# Swapping side chains on a minibinder for a Bacillota multidrug transporter

The target was a multidrug transporter from Bacillota, possibly a single domain of it.

Target sequence: MEDGRFTKQDWKLFKEKLSGWQEAYMDKLNREYMEILNGEGNPSDKFWHLEKRIKTDKRSPGVQLQLTRTDMVWNIIALINNEVISLEDLNGFSDTLKETVDRILA

Starting binder: LTIDPDDTAEELRRKVADALYREYGVPPEDVDLDDEIDVSVVARNYPGLWYYLQRLRAALARQ

The predicted pose of the binder on its target:
Amino acid sequence: MEDGRFTKQDWKLFKEKLSGWQEAYMDKLNREYMEILNGEGNPSDKFWHLEKRIKTDKRSPGVQLQLTRTDMVWNIIALINNEVISLEDLNGFSDTLKETVDRILA
Amino acid sequence: LTIDPDDTAEELRRKVADALYREYGVPPEDVDLDDEIDVSVVARNYPGLWYYLQRLRAALARQ
Repeated sequence: MEDGRFTKQDWKLFKEKLSGWQEAYMDKLNREYMEILNGEGNPSDKFWHLEKRIKTDKRSPGVQLQLTRTDMVWNIIALINNEVISLEDLNGFSDTLKETVDRILA
Repeated sequence: LTIDPDDTAEELRRKVADALYREYGVPPEDVDLDDEIDVSVVARNYPGLWYYLQRLRAALARQ
């Protein structure tokens, strides 16, 4: 059995799940932005705080990442380290991928 | 990346695939621009291409 077959299946599944993970993460971010705007302070301070947050947050893998098959495992590690997903979100991926992720995180 | 209003879906796919590879380093074999899931995830992760990918998504929805 070719190892590339498990990797291709994992890659297909990653593309299928990524949209939901990123949408859920950005929903959380949008709620935090609403709290900035609803909070105490001058309107201008809130405006520039929000701009700074968006500028920083768009660098998160929960917002955008380099979508290549080669980077898939490192993207999963980054998603976990940034608390976009957890290990439980890897249900359905191959045992090889899950073991690899566990080993790197150890 | 220049999009002509008269581009067919096929021409648009080629232009977007070329931009993904040349400008963003995405190998053509990693994404299938005939697949609505792939087009959607690419649009989300490459906002500089968002406008062009929305046209492609509309073309796919007509099938």

All structures and binding effects here were computed, and none has been tested experimentally.

## Design 1: I37->N and V41->L

Both swaps sat on the binder's second helix, where I37 rested against target E16 and V41 against target L18 and L67. Following the pair, the complex showed improved predicted binding, and this design became the incumbent.

N37 hydrogen-bonded to the target's S19 and K15 backbone, while L41 extended valine's reach to K15 and S19. Binder R44 let go of S19, though it returned in later models. An amide suits polar partners and leucine buries more surface than valine, so either swap could have helped.

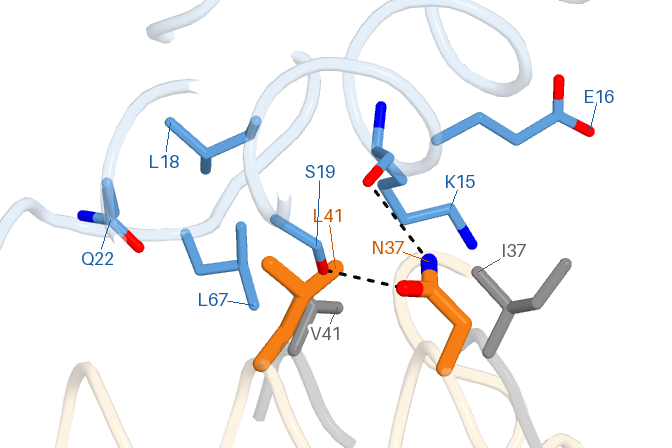
V41->L and I37->N beside target K15, E16, L18, S19 and L67, with old side chains gray, new ones orange and target residues blue. Only one of the repeated predictions is pictured each time, with dashes for its possible hydrogen bonds; the discussion ignores those that don't recur across predictions.

## Design 2: Y24->L and D30->F

Binder Y24, on the first helix, hydrogen-bonded through its backbone to target Q66. The loop residue D30 nestled among target W11, T68 and R69, with backbone-mediated hydrogen bonds to W11, K15 and R69. Computed binding came out far weaker, and the incumbent stayed.

No reliable pose emerged. A bulky ring may be a poor substitute for a small acid near lysine and arginine, but Y24->L could also have been responsible.

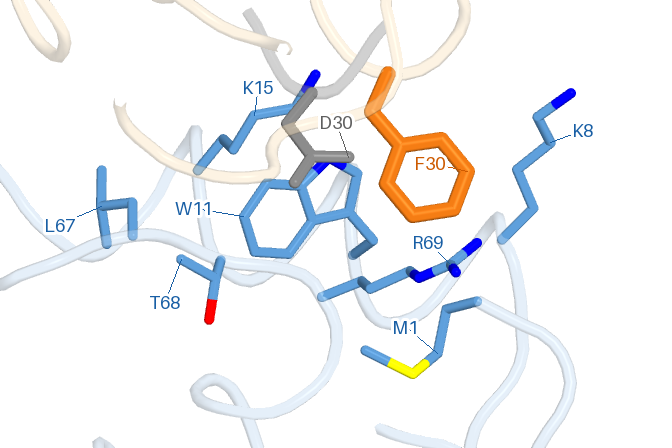
D30->F with target W11, K15, T68 and R69.

## Design 3: V31->I and L53->A

The binder's V31, in a loop, only grazed target K15 and L67, while L53, on the third helix, had no lasting target contact. The variant was predicted to bind more tightly than the incumbent and replaced it.

I31 settled against target L67, and A53 stayed off the interface. Binder N45 gained contact with target Q64 and L67, while binder L41 gave up S19 and L67. Isoleucine's extra carbon plausibly improved the hydrophobic fit, though neither swap was tested alone.

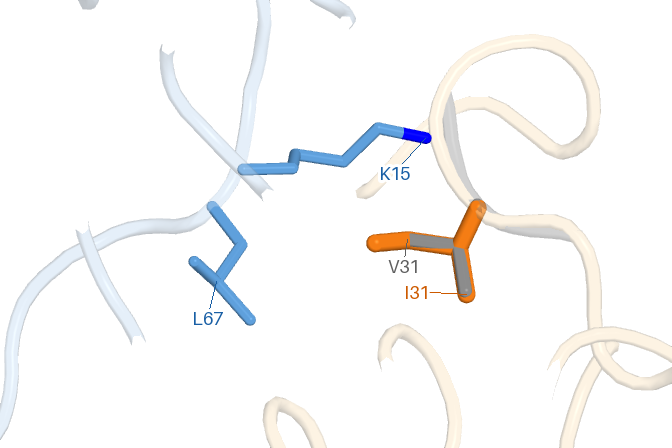
V31->I next to target K15 and L67.

## Design 4: I31->K and L41->W

Binder I31 leaned on target L67, and binder L41 on target K15 and L18. After these swaps, predicted binding fell sharply, so neither was kept.

The variant could not be placed with confidence. Lysine may have brought unwelcome charge to a greasy spot, tryptophan may have been too large, or both.

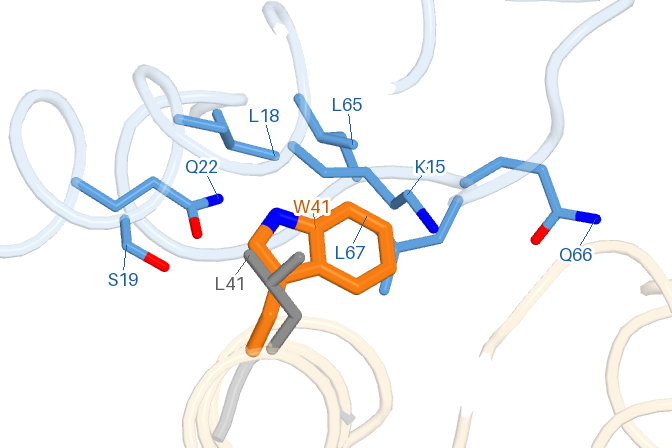
L41->W laid onto the earlier design's pose, with target K15, L18, S19 and L67.

## Design 5: Y51->D and Y52->A

Neither tyrosine, both on the binder's third helix, touched the target consistently. The computed result was tighter binding, making this the new incumbent.

D51 and A52 also stayed clear of the target, so the contacts did not explain the gain.

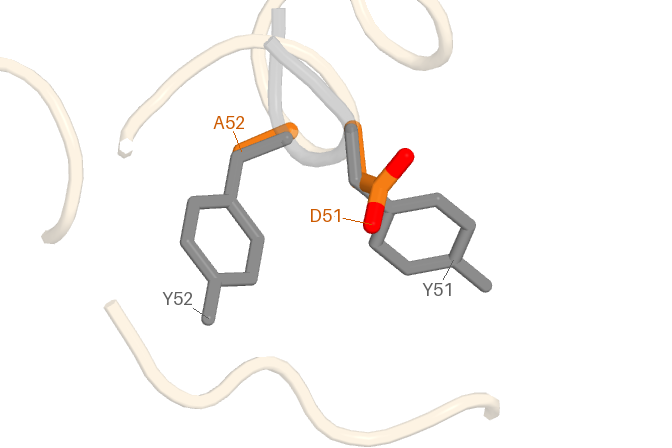
Y51->D and Y52->A, with no target residue close enough to draw.

## Design 6: L41->F and R44->Y

Binder L41 touched target K15 and L18. A helical turn away, R44 lay across target S19, Q22, E23 and M26, hydrogen-bonding to S19 and forming a salt bridge with E23. The variant was predicted to bind far less tightly than the incumbent, which stood.

F41 added contacts with target W11, F14 and L67. Y44 touched S19 and hydrogen-bonded to E23, but could not supply a salt bridge. Meanwhile, binder Y24 lost target Q66, and binder P27 and D30 lost T68. The missing charge and loosened loop probably outweighed the extra packing.

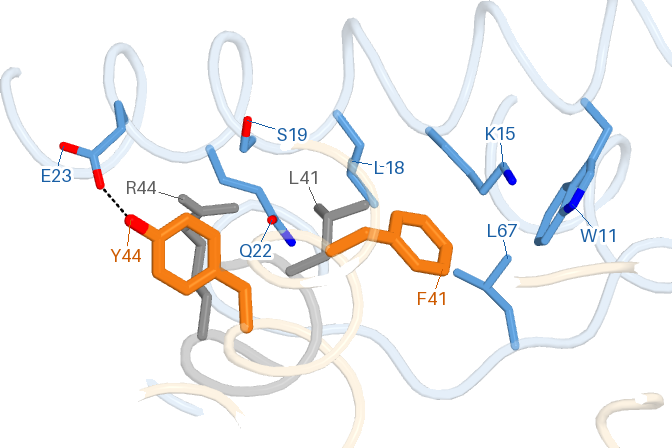
R44->Y and L41->F among target W11, K15, L18, S19, Q22 and E23.

## Design 7: D4->E and E10->D

Binder D4, in the opening loop, and E10, on the first helix, made no sustained target contact. Following the swaps, modeled binding was essentially unchanged, and the incumbent remained.

Both residues kept their charge and stayed off the interface, which likely accounted for the tie.

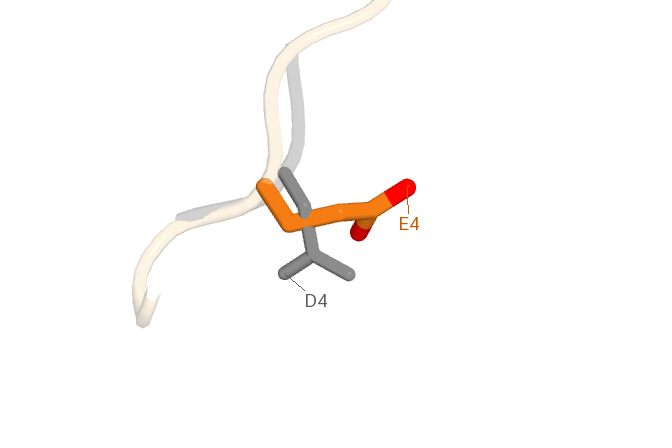
D4->E, with no target residue near enough to show.

## Design 8: G25->P and D30->E

In the binder's loop, G25 brushed target Q66 and T68, while D30 engaged W11, K15, T68 and R69. The prediction was weaker binding, and both swaps were dropped.

P25 made a backbone hydrogen bond to target Q66 and E30 preserved aspartate's contacts, but binder P27 slipped off target T68. A rigid proline or a longer acid may have distorted the loop.

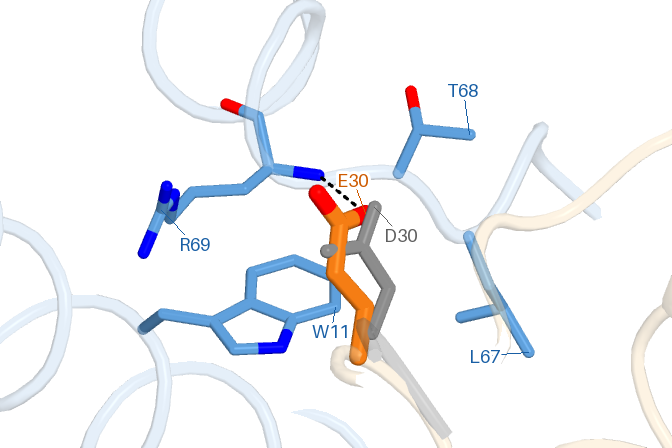
D30->E beside target W11, L67, T68 and R69.

## Design 9: T8->S and E36->P

Neither binder T8, in a loop, nor E36, on the second helix, had a steady partner on the target. The variant was predicted to bind about as tightly as the incumbent and did not displace it.

The new residues made no lasting contacts either. Proline often disrupts helices but is tolerated near their start, which may have applied here.

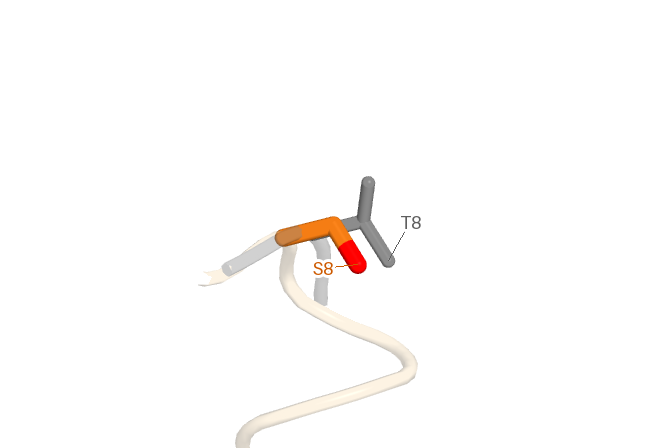
T8->S, with no target residue in drawing range.

## Design 10: D32->G and N45->Y

The binder's loop residue D32 skimmed target K15. N45, on the second helix, hydrogen-bonded to the target's Q22 and L65 backbone and touched Q64 and L67. With these swaps, predicted binding was severely impaired, and the incumbent held.

G32 lost contact. Y45 kept target Q22 and L67 and reached L18, but lost Q64 and the L65 bond. Binder L41 regained L67, yet binder Y24 released Q66, and P27 and D30 released T68. The ring may have been too big for asparagine's niche, though glycine could also have loosened the loop.

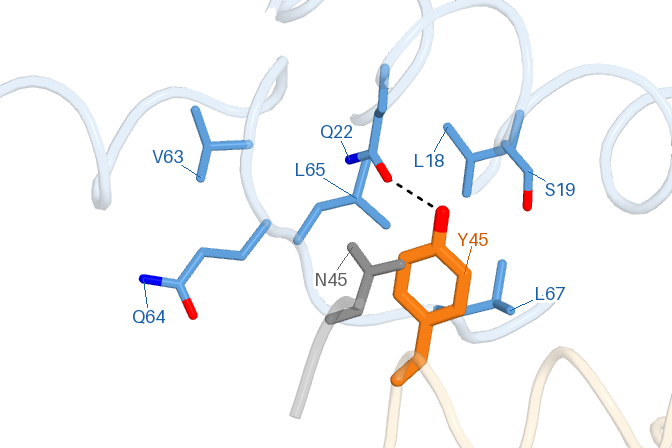
N45->Y with target L18, Q22, Q64, L65 and L67.

## Design 11: Y24->S and D30->E

Binder Y24 held target Q66 through its backbone, and D30 sat against target W11, T68 and R69. Computed binding was weaker, so the incumbent stayed.

S24 kept the backbone bond and E30 kept its hydrogen bonds, but neither E30 nor binder P27 touched target T68. P27 had also lost that contact in design 8, hinting that glutamate was too long, although it was never tested alone.

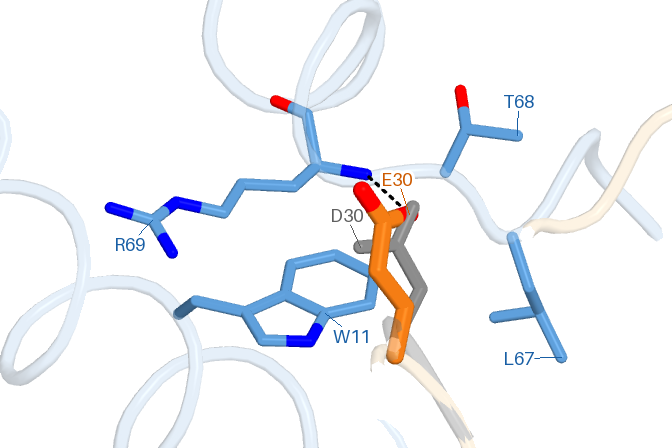
D30->E near target W11, T68 and R69.

## Design 12: D32->W and R44->N

Binder D32 lay at the fringe of target K15, while R44 spanned target S19, Q22, E23 and M26. The variant was expected to bind much less tightly than the incumbent and was set aside.

W32 found no stable partner, and N44 managed only a hydrogen bond to target E23. As in design 6, losing arginine's charge and broad coverage was a likely cost.

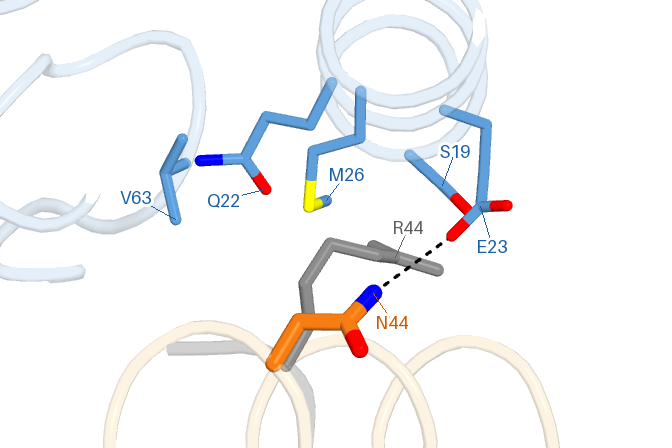
R44->N facing target S19, Q22, E23 and M26.

## Design 13: L41->D and P47->Y

Binder L41 rested on target K15 and L18, and P47, on the third helix, on target Q64. Following these swaps, modeled binding dropped steeply, leaving the incumbent in place.

D41 touched only target L67, and Y47 had no steady contact. Binder P27 lost target T68, and binder N37 its bond to S19. Placing a charge among leucines was probably costly, and removing proline may have added to that.

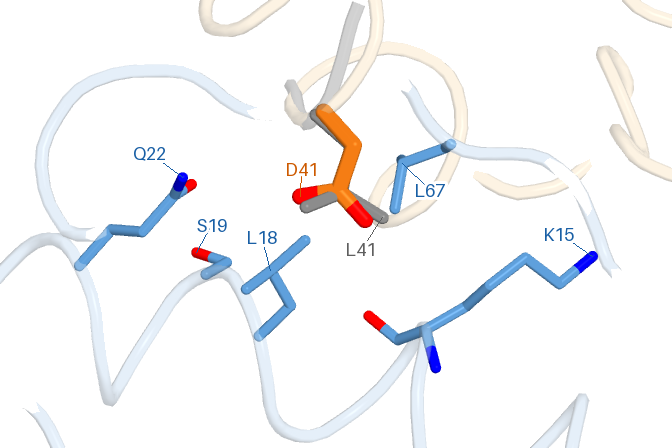
L41->D with target K15, L18, S19 and L67.

## Design 14: D30->R and Y46->I

Binder D30 engaged target W11, K15, T68 and R69. Y46, in the loop after the second helix, lay against target L67 and hydrogen-bonded to its backbone and to Q66. The computed outcome was far weaker binding, and neither swap was retained.

There was no dependable pose to inspect. Arginine may have been repelled by target K15 and R69, while isoleucine lacks tyrosine's ring and hydroxyl.

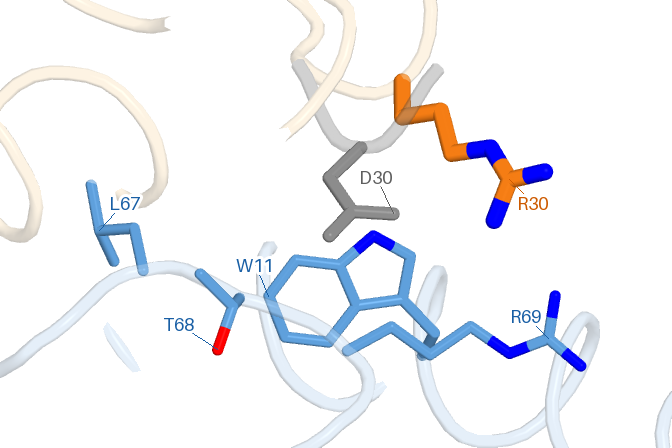
D30->R laid onto the earlier design's pose, with target W11, T68 and R69.

## Design 15: N45->H and Y46->I

These binder neighbors together bound target Q22 and the loop from Q64 to L67. The variant was predicted to bind far more weakly than the incumbent, which carried on.

H45 retained only target Q64, and I46 had no lasting contact. Binder residues 24 to 26 picked up contacts along target L65 to L67, but binder D30 lost T68, and R44 lost Q22 and its S19 bond. The binder seemed to have shifted once the hydrogen bonds from positions 45 and 46 were gone.

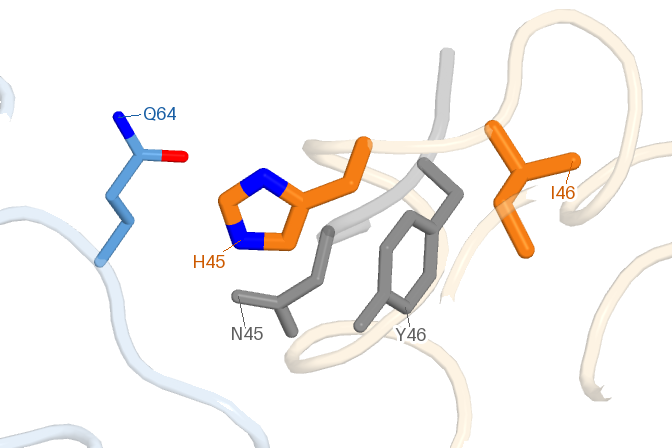
N45->H and Y46->I near target Q64, with the old binder laid onto the new pose.

## Design 16: Y24->N and P47->I

Binder Y24 made its backbone bond to target Q66, and P47 touched target Q64. After the swaps, predicted binding was impaired, and the incumbent stayed.

N24 preserved the bond, but I47 lost Q64, as Y47 had. Proline may have fitted that spot particularly well, or tyrosine's ring may have supported the binder's own fold.

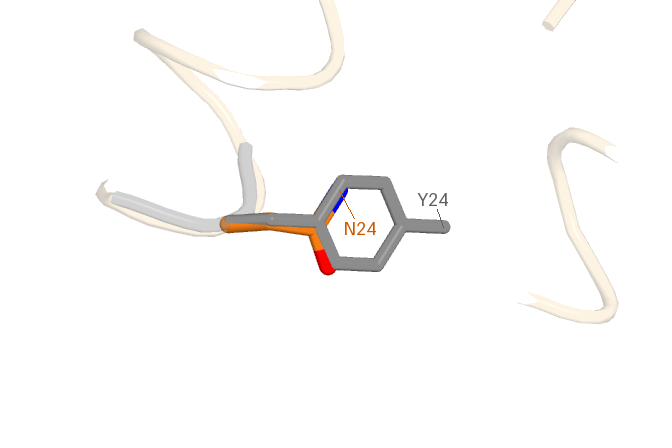
Y24->N, with no target residue close enough to appear.

## What this target wants

The best binder was design 5, carrying V31->I, I37->N, V41->L, Y51->D, Y52->A and L53->A. It had a confidently modeled interface and was predicted to bind far better than the start.

Final binder: LTIDPDDTAEELRRKVADALYREYGVPPEDIDLDDENDVSLVARNYPGLWDAAQRLRAALARQ

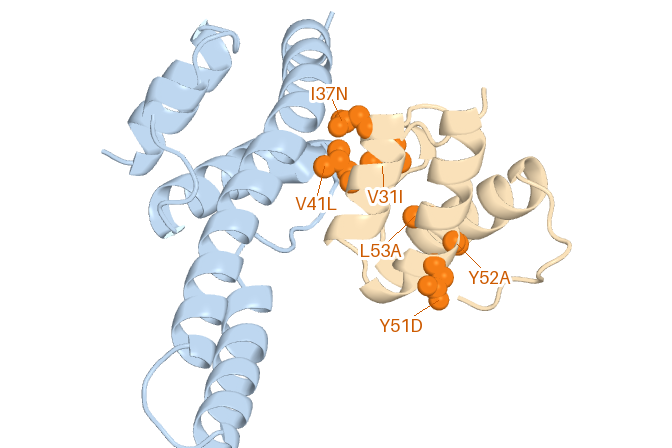
The whole final complex, with the target pale blue, the binder pale orange and side chains that differ from the start as orange spheres.

Because swaps came in pairs, preferences at single positions remain inferences. The predictions favored medium-sized aliphatic side chains at binder positions 31 and 41: isoleucine against target L67, and leucine against K15 and L18. Around them, they favored polar residues, with N37 bonding to the target's S19 and K15 backbone, and R44 pairing with E23. Binder D38 formed a salt bridge with target K15 but was never varied.

Along the target's loop, the predictions favored keeping binder N45 and Y46 for their hydrogen bonds, P47 against Q64, Y24 by Q66, and a short acid at position 30 beside W11 and R69. Several weaker designs lost the contact between binder P27 and target T68, so it looked worth protecting.

The models argued against rings or charge at binder position 41, lysine at 31, longer or bulkier residues at 30 and 45, and replacing R44 or Y46. Extra contacts at one spot did not rescue designs that lost their hold elsewhere.